The target is a bacterial DUF2147 domain-containing protein.

Target sequence: MYKQIFMTLIFSVFFGFISRAQQAAIIGKWKTPDKDIIEFYAEGAVFTARQISAETEKDKGNNNKIIAKELKLTAAKVFEGIVIDPKDNKTYHGRFTVNGADTELNLKVKWGILSFNETWTRVN

Starting binder sequence: SPPIKLKLPGRPPGRLQQRPVAVIEQTLARLSGDRDAQLRFLDEVERSAREAGQLDEDMHEVIQEARRKVRAQ

Structure prediction before any mutation:
């Protein structure tokens, strides 16, 4: 009886450890084409992104501003929500897609029927 | 005829808003010589942005400037 309970407990701890070691692929730091550093993190049931550094002194004024919010996983490695331009505070719908190697983040932004993309690269 | 250039909206202009302006300019250039297609494109851009709740005064003025320049060709 105790051997069955012991094996069950070890199995449960092992699966719990594996589950906690996995985190959403979008979490971490990414460099934009403008060389700003953006950090994604979990905030309850959604993901949030904040600018944490910039190359120019003028753009450093946007540090700590939220640039994406209410992001939800909508497919494997695809996150959708609100993107905010820190310069004018206007909002857009954004789709973030992490590539298979977890090294690139594609942002697709829609404005009416128009869309445009940019690729961010993971920073260690 | 020279390519249509559009005034960037806002003071200062938002980085993300510069992108739809560039796409409009590029598309009008690709449709050069077909004024009716250029105007139909601008109508669709305006309608779709309005339906998405994304058409503000800044971008409406950009679209109106584009119409004026297409008609003046």
């Amino acid at each position: 009886m105790y051997k069955q309970i012991f094996m069950t407990l070890i199995f449960s701890v092992f699966f719990g450890f594996i589950s906690r070691a996995q985190q959403a692929a979008i979490i971490g730091k990414w460099k934009t084409p403008d060389k700003d550093i953006i950090e994604f993190y979990a905030e309850g049931a959604v993901f949030t992104a904040r600018q944490i550094s910039a190359e120019t002194e003028k753009d450093k004024g946007n540090n700590n501003k939220i640039i994406a919010k209410e992001l939800k996983l909508t497919a494997a490695k695809v996150f959708e929500g609100i993107v905010i331009d820190p310069k004018d505070n206007k909002t857009y719908h954004g789709r973030f897609t992490v590539n298979g190697a977890d090294t690139e983040l594609n942002l697709k932004v829609k404005w009416g029927i128009l869309s445009f993309n940019e690729t961010w690269t993971r920073v260690n | 005829s020279p390519p249509i250039k559009l005034k960037l909206p806002g003071r200062p202009p938002g980085r993300l808003q510069q992108r739809p302006v560039a796409v409009i300019e590029q598309t009008l250039a690709r449709l050069s010589g077909d004024r009716d297609a250029q105007l139909r494109f601008l109508d669709e851009v305006e309608r779709s942005a309005r339906e998405a709740g994304q058409l503000d005064e800044d971008m409406h003025e950009v679209i109106q400037e584009a119409r004026r320049k297409v008609r003046a060709q």

All structures and binding effects here are model predictions, so experiments could show something different.

## Candidate 1

Binder Gln17 hydrogen-bonds to target Lys90 and Tyr92, while binder Ser48 lies against target Gly112 and Ile113. Is Q17W with S48Y worth synthesizing for tighter binding?

Result: Likely yes; predicted binding improves, and both mutations enter the running best. The aromatic replacements keep the packing and the backbone bond to target Tyr92, but lose hydrogen bonds to Lys90 and Ile113. Their larger surfaces may compensate, though neither can be credited alone.

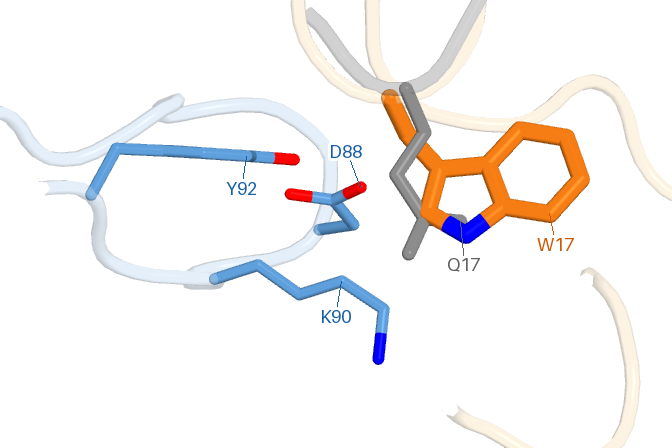
Q17W near target Asp88, Lys90 and Tyr92, with the old side chain gray, the new orange and target residues blue. Here and below, any dashes link polar atoms that lie close in one sampled model; the text counts only contacts that most of the models share.

## Candidate 2

Binder Leu16, in helix 1, touches target Tyr92 and bonds through its backbone to Asp85; binder Ile63 grazes target Trp111. Would L16I with I63M be a step backward?

Result: Yes, predicted binding worsens sharply. Ile16 adds packing on target Asp85 and Phe116, but neighboring binder residues lose contacts with target Lys90 and Asn117. Isoleucine's branching near the backbone may unsettle the helix.

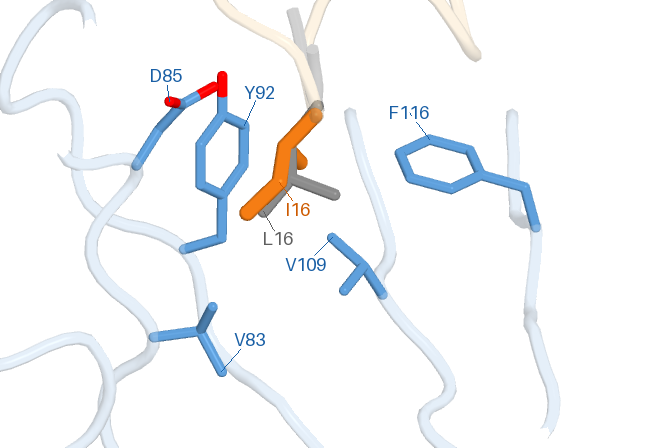
L16I near target Asp85, Tyr92 and Phe116.

## Candidate 3

Binder Leu16 rests on target Tyr92, and binder Arg19 engages target Phe116, Asn117 and Glu118. Does L16F with R19K help or hurt?

Result: It hurts predicted binding greatly. Lys19 preserves arginine's contacts, whereas Phe16 leaves target Asp85 and Tyr92 for Leu107, Glu118 and Trp120. The ring may not fit leucine's site.

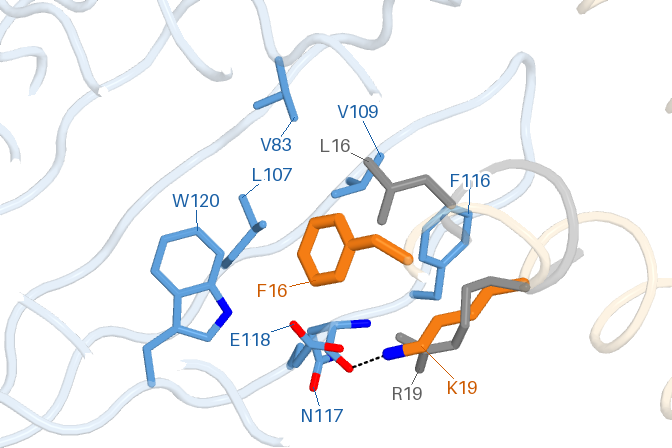
L16F and R19K near target Leu107, Glu118 and Trp120.

## Candidate 4

Binder Phe41 presses on target Leu114, which binder Ile24 just brushes. Would I24A with F41L bind any differently from the running best?

Result: Yes, far more weakly in the prediction, with no reliable placement on the target. Shrinking both hydrophobic side chains may hollow out the support between helices 1 and 2.

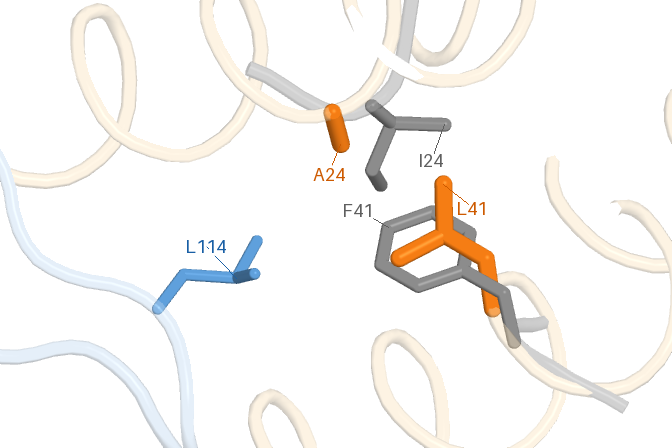
I24A and F41L near target Leu114, overlaid on the earlier pose.

## Candidate 5

In a binder loop, Gln54 hydrogen-bonds to target Lys110, Trp111 and Gly112, and Asp56 forms a salt bridge with target Lys90. Is Q54I with D56Q worth making for tighter binding?

Result: No, it is predicted to bind much worse, and no dependable complex emerges. Losing both glutamine's hydrogen-bonding amide and aspartate's charge may unmoor the loop.

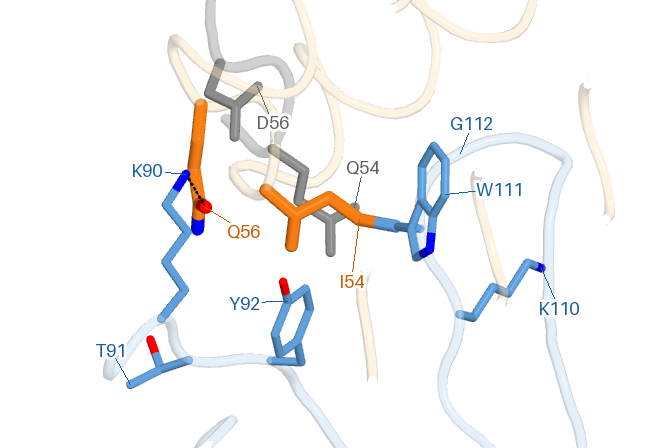
Q54I and D56Q near target Lys90 and Trp111.

## Candidate 6

Binder Leu16 meets target Asp85 and Tyr92, while binder Ile63 skims target Trp111. Would L16R with I63M set the binder back?

Result: Yes, modelled binding falls steeply. The binder shifts, Arg16 pairs with target Asp36, and Met63 finds no stable contact. Binder Arg15 releases target Asp85 and Glu118, suggesting that the new charge pulls this segment out of place.

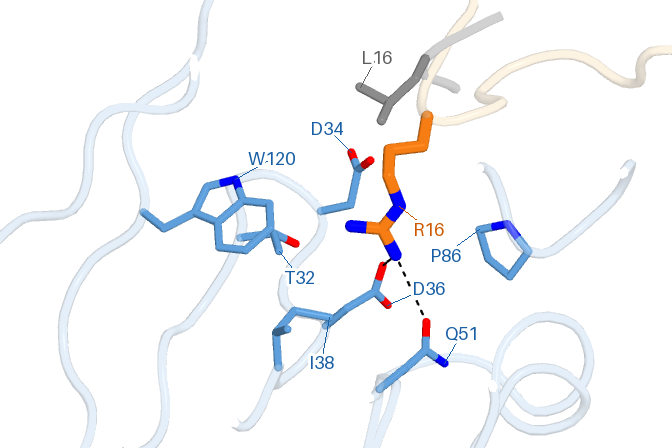
L16R near target Asp34 and Asp36, with the old binder overlaid on the new pose.

## Candidate 7

Binder Gly14 makes a backbone hydrogen bond to target Asp88; binder Gln54 bonds to the target backbone at Lys110 and Gly112. Does G14N with Q54E help or hurt?

Result: It hurts badly in the model, leaving the binding geometry uncertain. The first loop may need glycine's flexibility, and glutamate cannot donate hydrogen bonds as glutamine does.

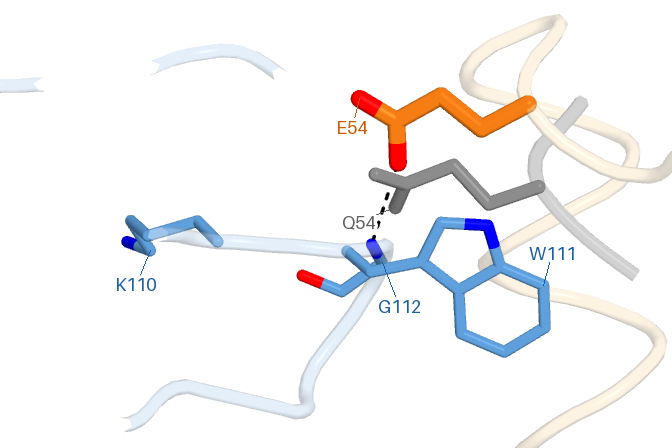
Q54E near target Lys110, Trp111 and Gly112.

## Candidate 8

Binder Gly14 bonds to target Asp88, and binder Tyr48 covers target Gly112 and Ile113. Would G14K with Y48V change binding relative to the running best?

Result: Yes, much weaker binding is expected. Val48 keeps the same partners, but the binder moves and Lys14 pairs with target Asp59. That bridge probably cannot replace binder Arg15's lost bonds to target Asp34, Asp85 and Glu118.

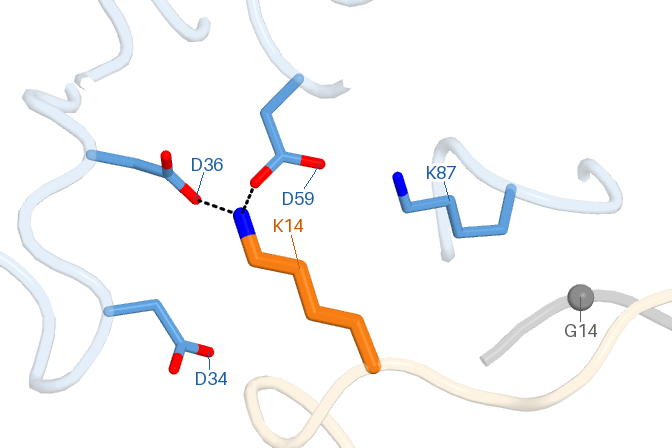
G14K near target Asp34, Asp59 and Lys87, with the old binder overlaid on the new pose.

## Candidate 9

Binder Pro13 lightly contacts target Lys87 and Asp88; binder Arg19 lies on target Phe116 and pairs with Glu118. Does P13Y with R19W merit synthesis for tighter binding?

Result: No, computed binding is far worse. Tyr13 has no lasting contact, and Trp19 spreads across target residues including Tyr92, Trp111 and Phe116. The added packing apparently fails to offset the lost bonds to target Asn117 and Glu118.

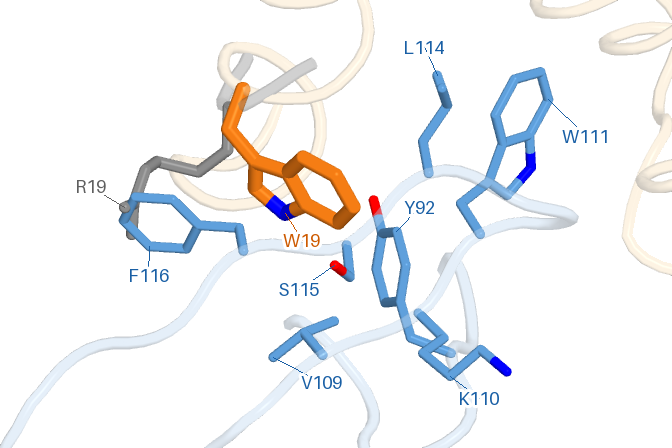
R19W near target Tyr92, Trp111 and Phe116.

## Candidate 10

Binder Pro12 scarcely reaches target Lys87, while binder Leu55 leans on target Trp111. Would P12T with L55V be a step backward?

Result: Yes, a large one in predicted binding. Thr12 packs against target Lys87, but Val55 and binder Pro20 both lose target Trp111. Valine may be too short to help enclose that ring.

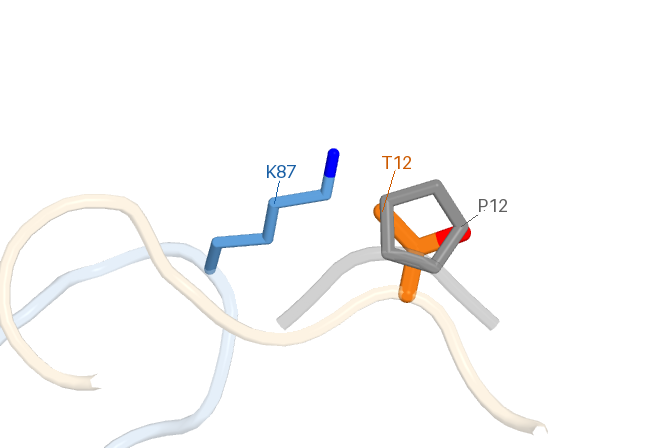
P12T near target Lys87.

## Candidate 11

Binder Pro20 touches target Trp111 and Phe116, and binder Gln54 bonds along target Lys110 to Gly112. Does P20I with Q54M help or hurt?

Result: It helps predicted binding, and both mutations join the running best. Ile20 adds target Leu114. Met54 trades the bonds to target Lys110 and Gly112 for packing on Thr91, Tyr92 and His93, keeping its backbone bond to Trp111. Broader nonpolar coverage of these strands plausibly explains the joint gain.

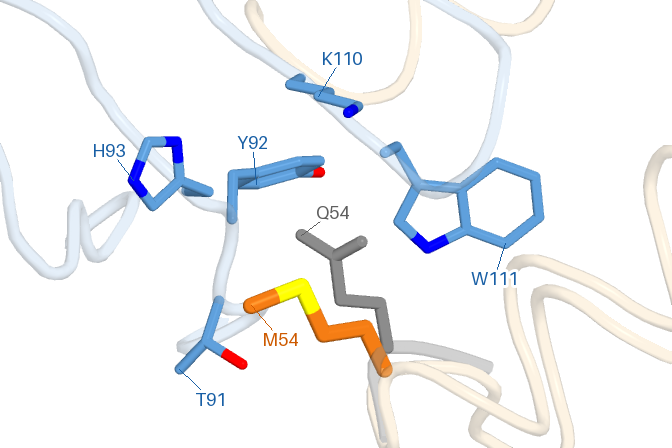
Q54M near target Thr91, Tyr92 and His93, with the old binder overlaid on the new pose.

## Candidate 12

Binder Leu16 now nestles against target Asp85, Tyr92 and Phe116, and binder Met59 against target Lys90, Tyr92 and Trp111. Would L16E with M59I bind differently from the running best?

Result: Yes, far more weakly by prediction, with no trustworthy pose. Burying a negative charge beside target Asp85 is probably costly, and isoleucine lacks methionine's reach.

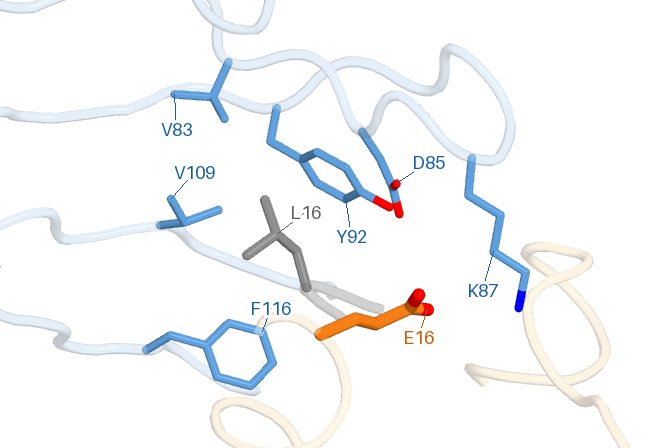
L16E near target Asp85, Tyr92 and Phe116.

## Candidate 13

Binder Leu16 adjoins target Asp85, Tyr92 and Phe116; binder Met54 spans target Thr91 to His93. Is L16D with M54L worth synthesizing for tighter binding?

Result: No, predicted binding is much poorer, and the binder cannot be placed with confidence. Aspartate may repel target Asp85, while branched leucine may fit the strand less well than flexible methionine.

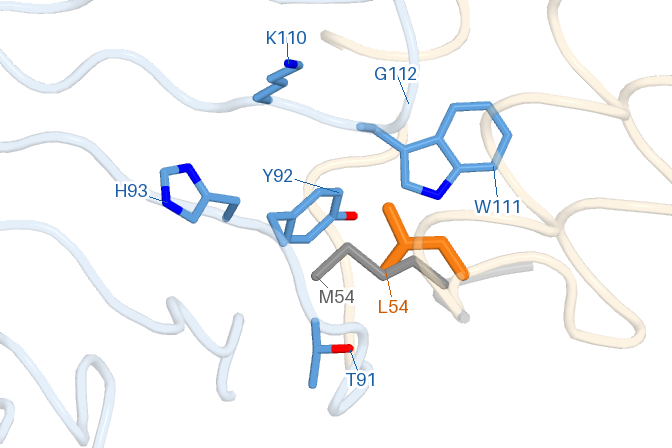
M54L near target Thr91, Tyr92 and His93, overlaid on the earlier pose.

## Candidate 14

Binder Glu44 grazes target Ile113, and binder Ile63, in helix 3, contacts target Trp111. Would E44M with I63W lose ground?

Result: Yes, modelled binding worsens. Met44 settles on target Ile113 and Trp63 stays on target Trp111, but binder Met59 loses target Tyr92. The contacts offer no clear explanation.

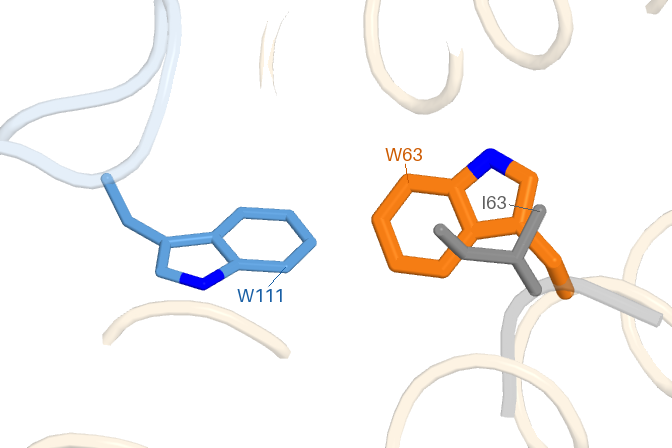
I63W near target Trp111.

## Candidate 15

Binder Leu55 touches target Trp111, and binder Asp56 pairs with target Lys90. Does L55F with D56K help or hurt?

Result: It hurts predicted binding. Phe55 extends onto target Lys90, Thr91 and Tyr92, but Lys56 has no steady partner. Replacing a salt bridge with like charges probably outweighs the added packing.

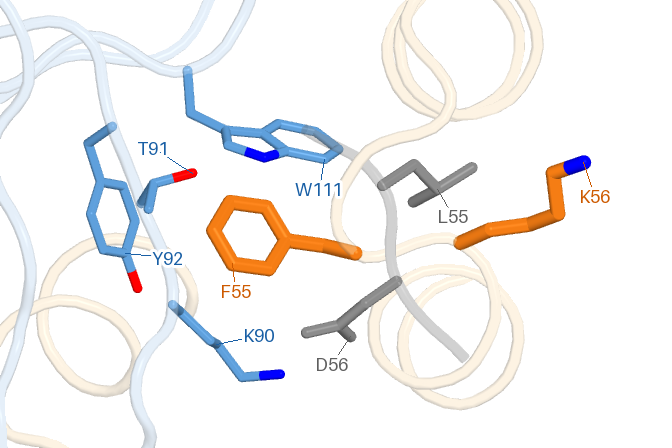
L55F and D56K near target Lys90, Tyr92 and Trp111.

## Candidate 16

On binder helix 2, Tyr48 covers target Gly112 and Ile113, and Ala49 abuts target Trp111. Would Y48M with A49I alter binding?

Result: Yes, it is computed to be far weaker. Both positions keep their partners, but binder Met54 and Leu55 lose contacts with target Trp111. Extra bulk at 49 may displace their loop, and losing the tyrosine ring may also matter.

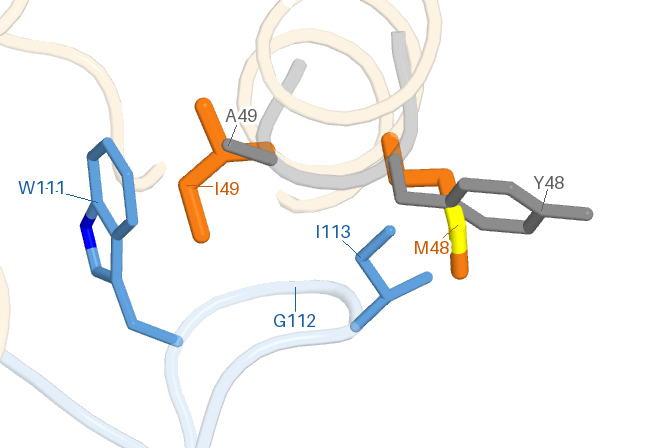
Y48M and A49I near target Trp111, Gly112 and Ile113.

## Candidate 17

Binder Ile20 sits against target Trp111, Leu114 and Phe116; binder Glu44 brushes target Ile113. Is I20L with E44P worth making for tighter binding?

Result: No, it is expected to bind worse. Leu20 adds target Tyr92 and Pro44 meets target Ile113, but binder Trp17 and Val45 lose target Trp111. Proline may distort helix 2.

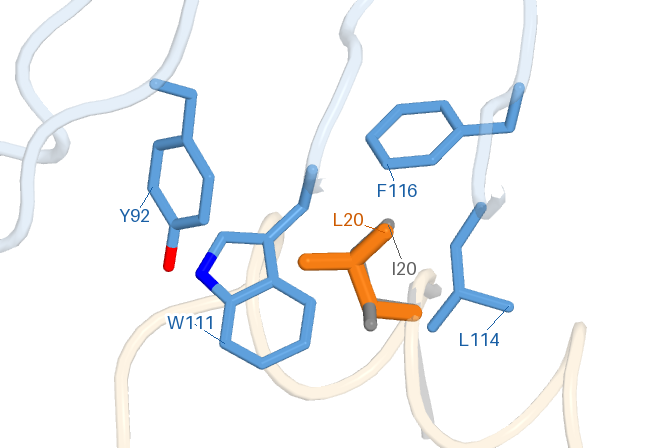
I20L near target Tyr92, Trp111, Leu114 and Phe116.

## Candidate 18

Binder Phe41 rests on target Leu114, and binder Ala49 on target Trp111. Would F41Y with A49K be a step backward?

Result: Yes, predicted binding declines. Tyr41 only skims target Ile113 and Leu114, and Lys49 holds no consistent contact. This hydrophobic patch probably disfavors the larger, more polar replacements.

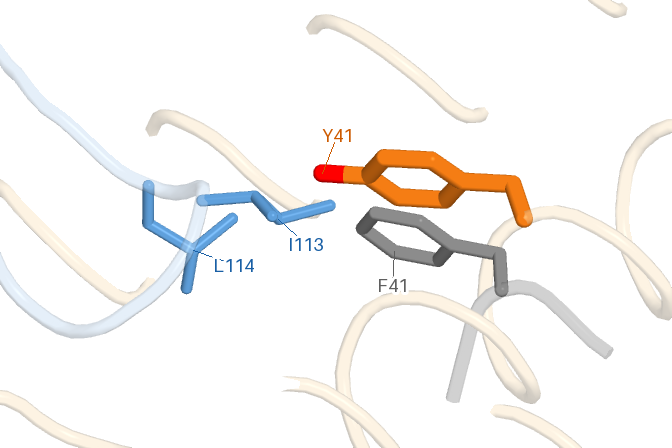
F41Y near target Ile113 and Leu114.

## Candidate 19

Binder Pro12 just reaches target Lys87, while binder Arg19 engages target Phe116 and Glu118. Does P12E with R19W help or hurt?

Result: It hurts modelled binding severely. Glu12 gains a salt bridge to target Lys87, but Trp19, lying on target Ser115 and Phe116, forfeits the one to Glu118. Its ring may also crowd binder Ile20, which loses target Leu114 and Phe116.

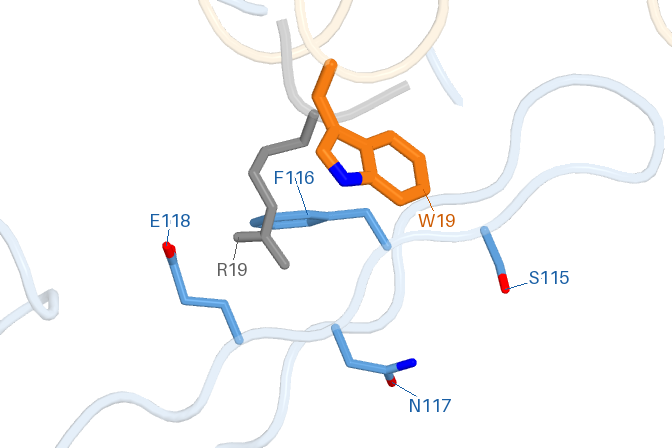
R19W near target Ser115, Phe116 and Glu118.

## What the target wants

The best design, candidate 11, carries Q17W, P20I, S48Y and Q54M. It is predicted to bind far better than the start, with a confidently modelled interface.

Final binder sequence: SPPIKLKLPGRPPGRLWQRIVAVIEQTLARLSGDRDAQLRFLDEVERYAREAGMLDEDMHEVIQEARRKVRAQ

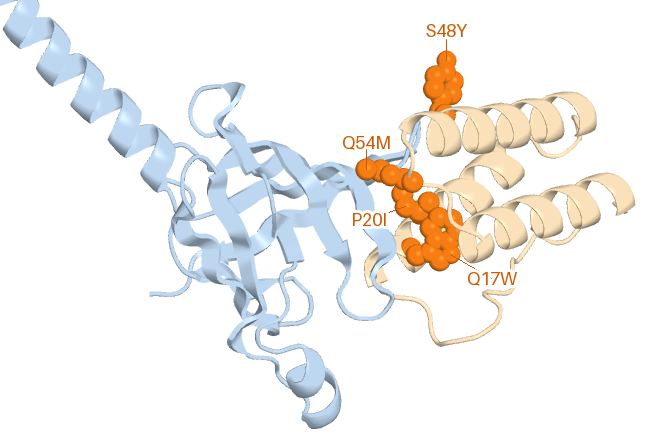
The final complex, with the target pale blue, the binder pale orange and mutated side chains as orange spheres.

The predictions favor hydrophobic coverage of target Tyr92, Trp111, Ile113, Leu114 and Phe116. The binder supplies it with leucine at 16 and 55, aromatic rings at 17, 41 and 48, isoleucine at 20, valine at 45, a small alanine at 49, and flexible methionines at 54 and 59.

Around that patch, they favor complementary charges: binder Arg15 for target Asp34 and Glu118, binder Arg19 for target Glu118, and binder Asp56 and Asp58 for target Lys90. The backbone of binder residues 14 to 16 anchors to target Asp85 and Asp88.

Because mutations come in pairs, individual preferences remain inferences. Still, the predictions argue against replacing binder Gly14, Leu16 or Arg19, removing the negative charge at 56, enlarging 49, shrinking 24 and 41 together, or placing proline at 44 in helix 2.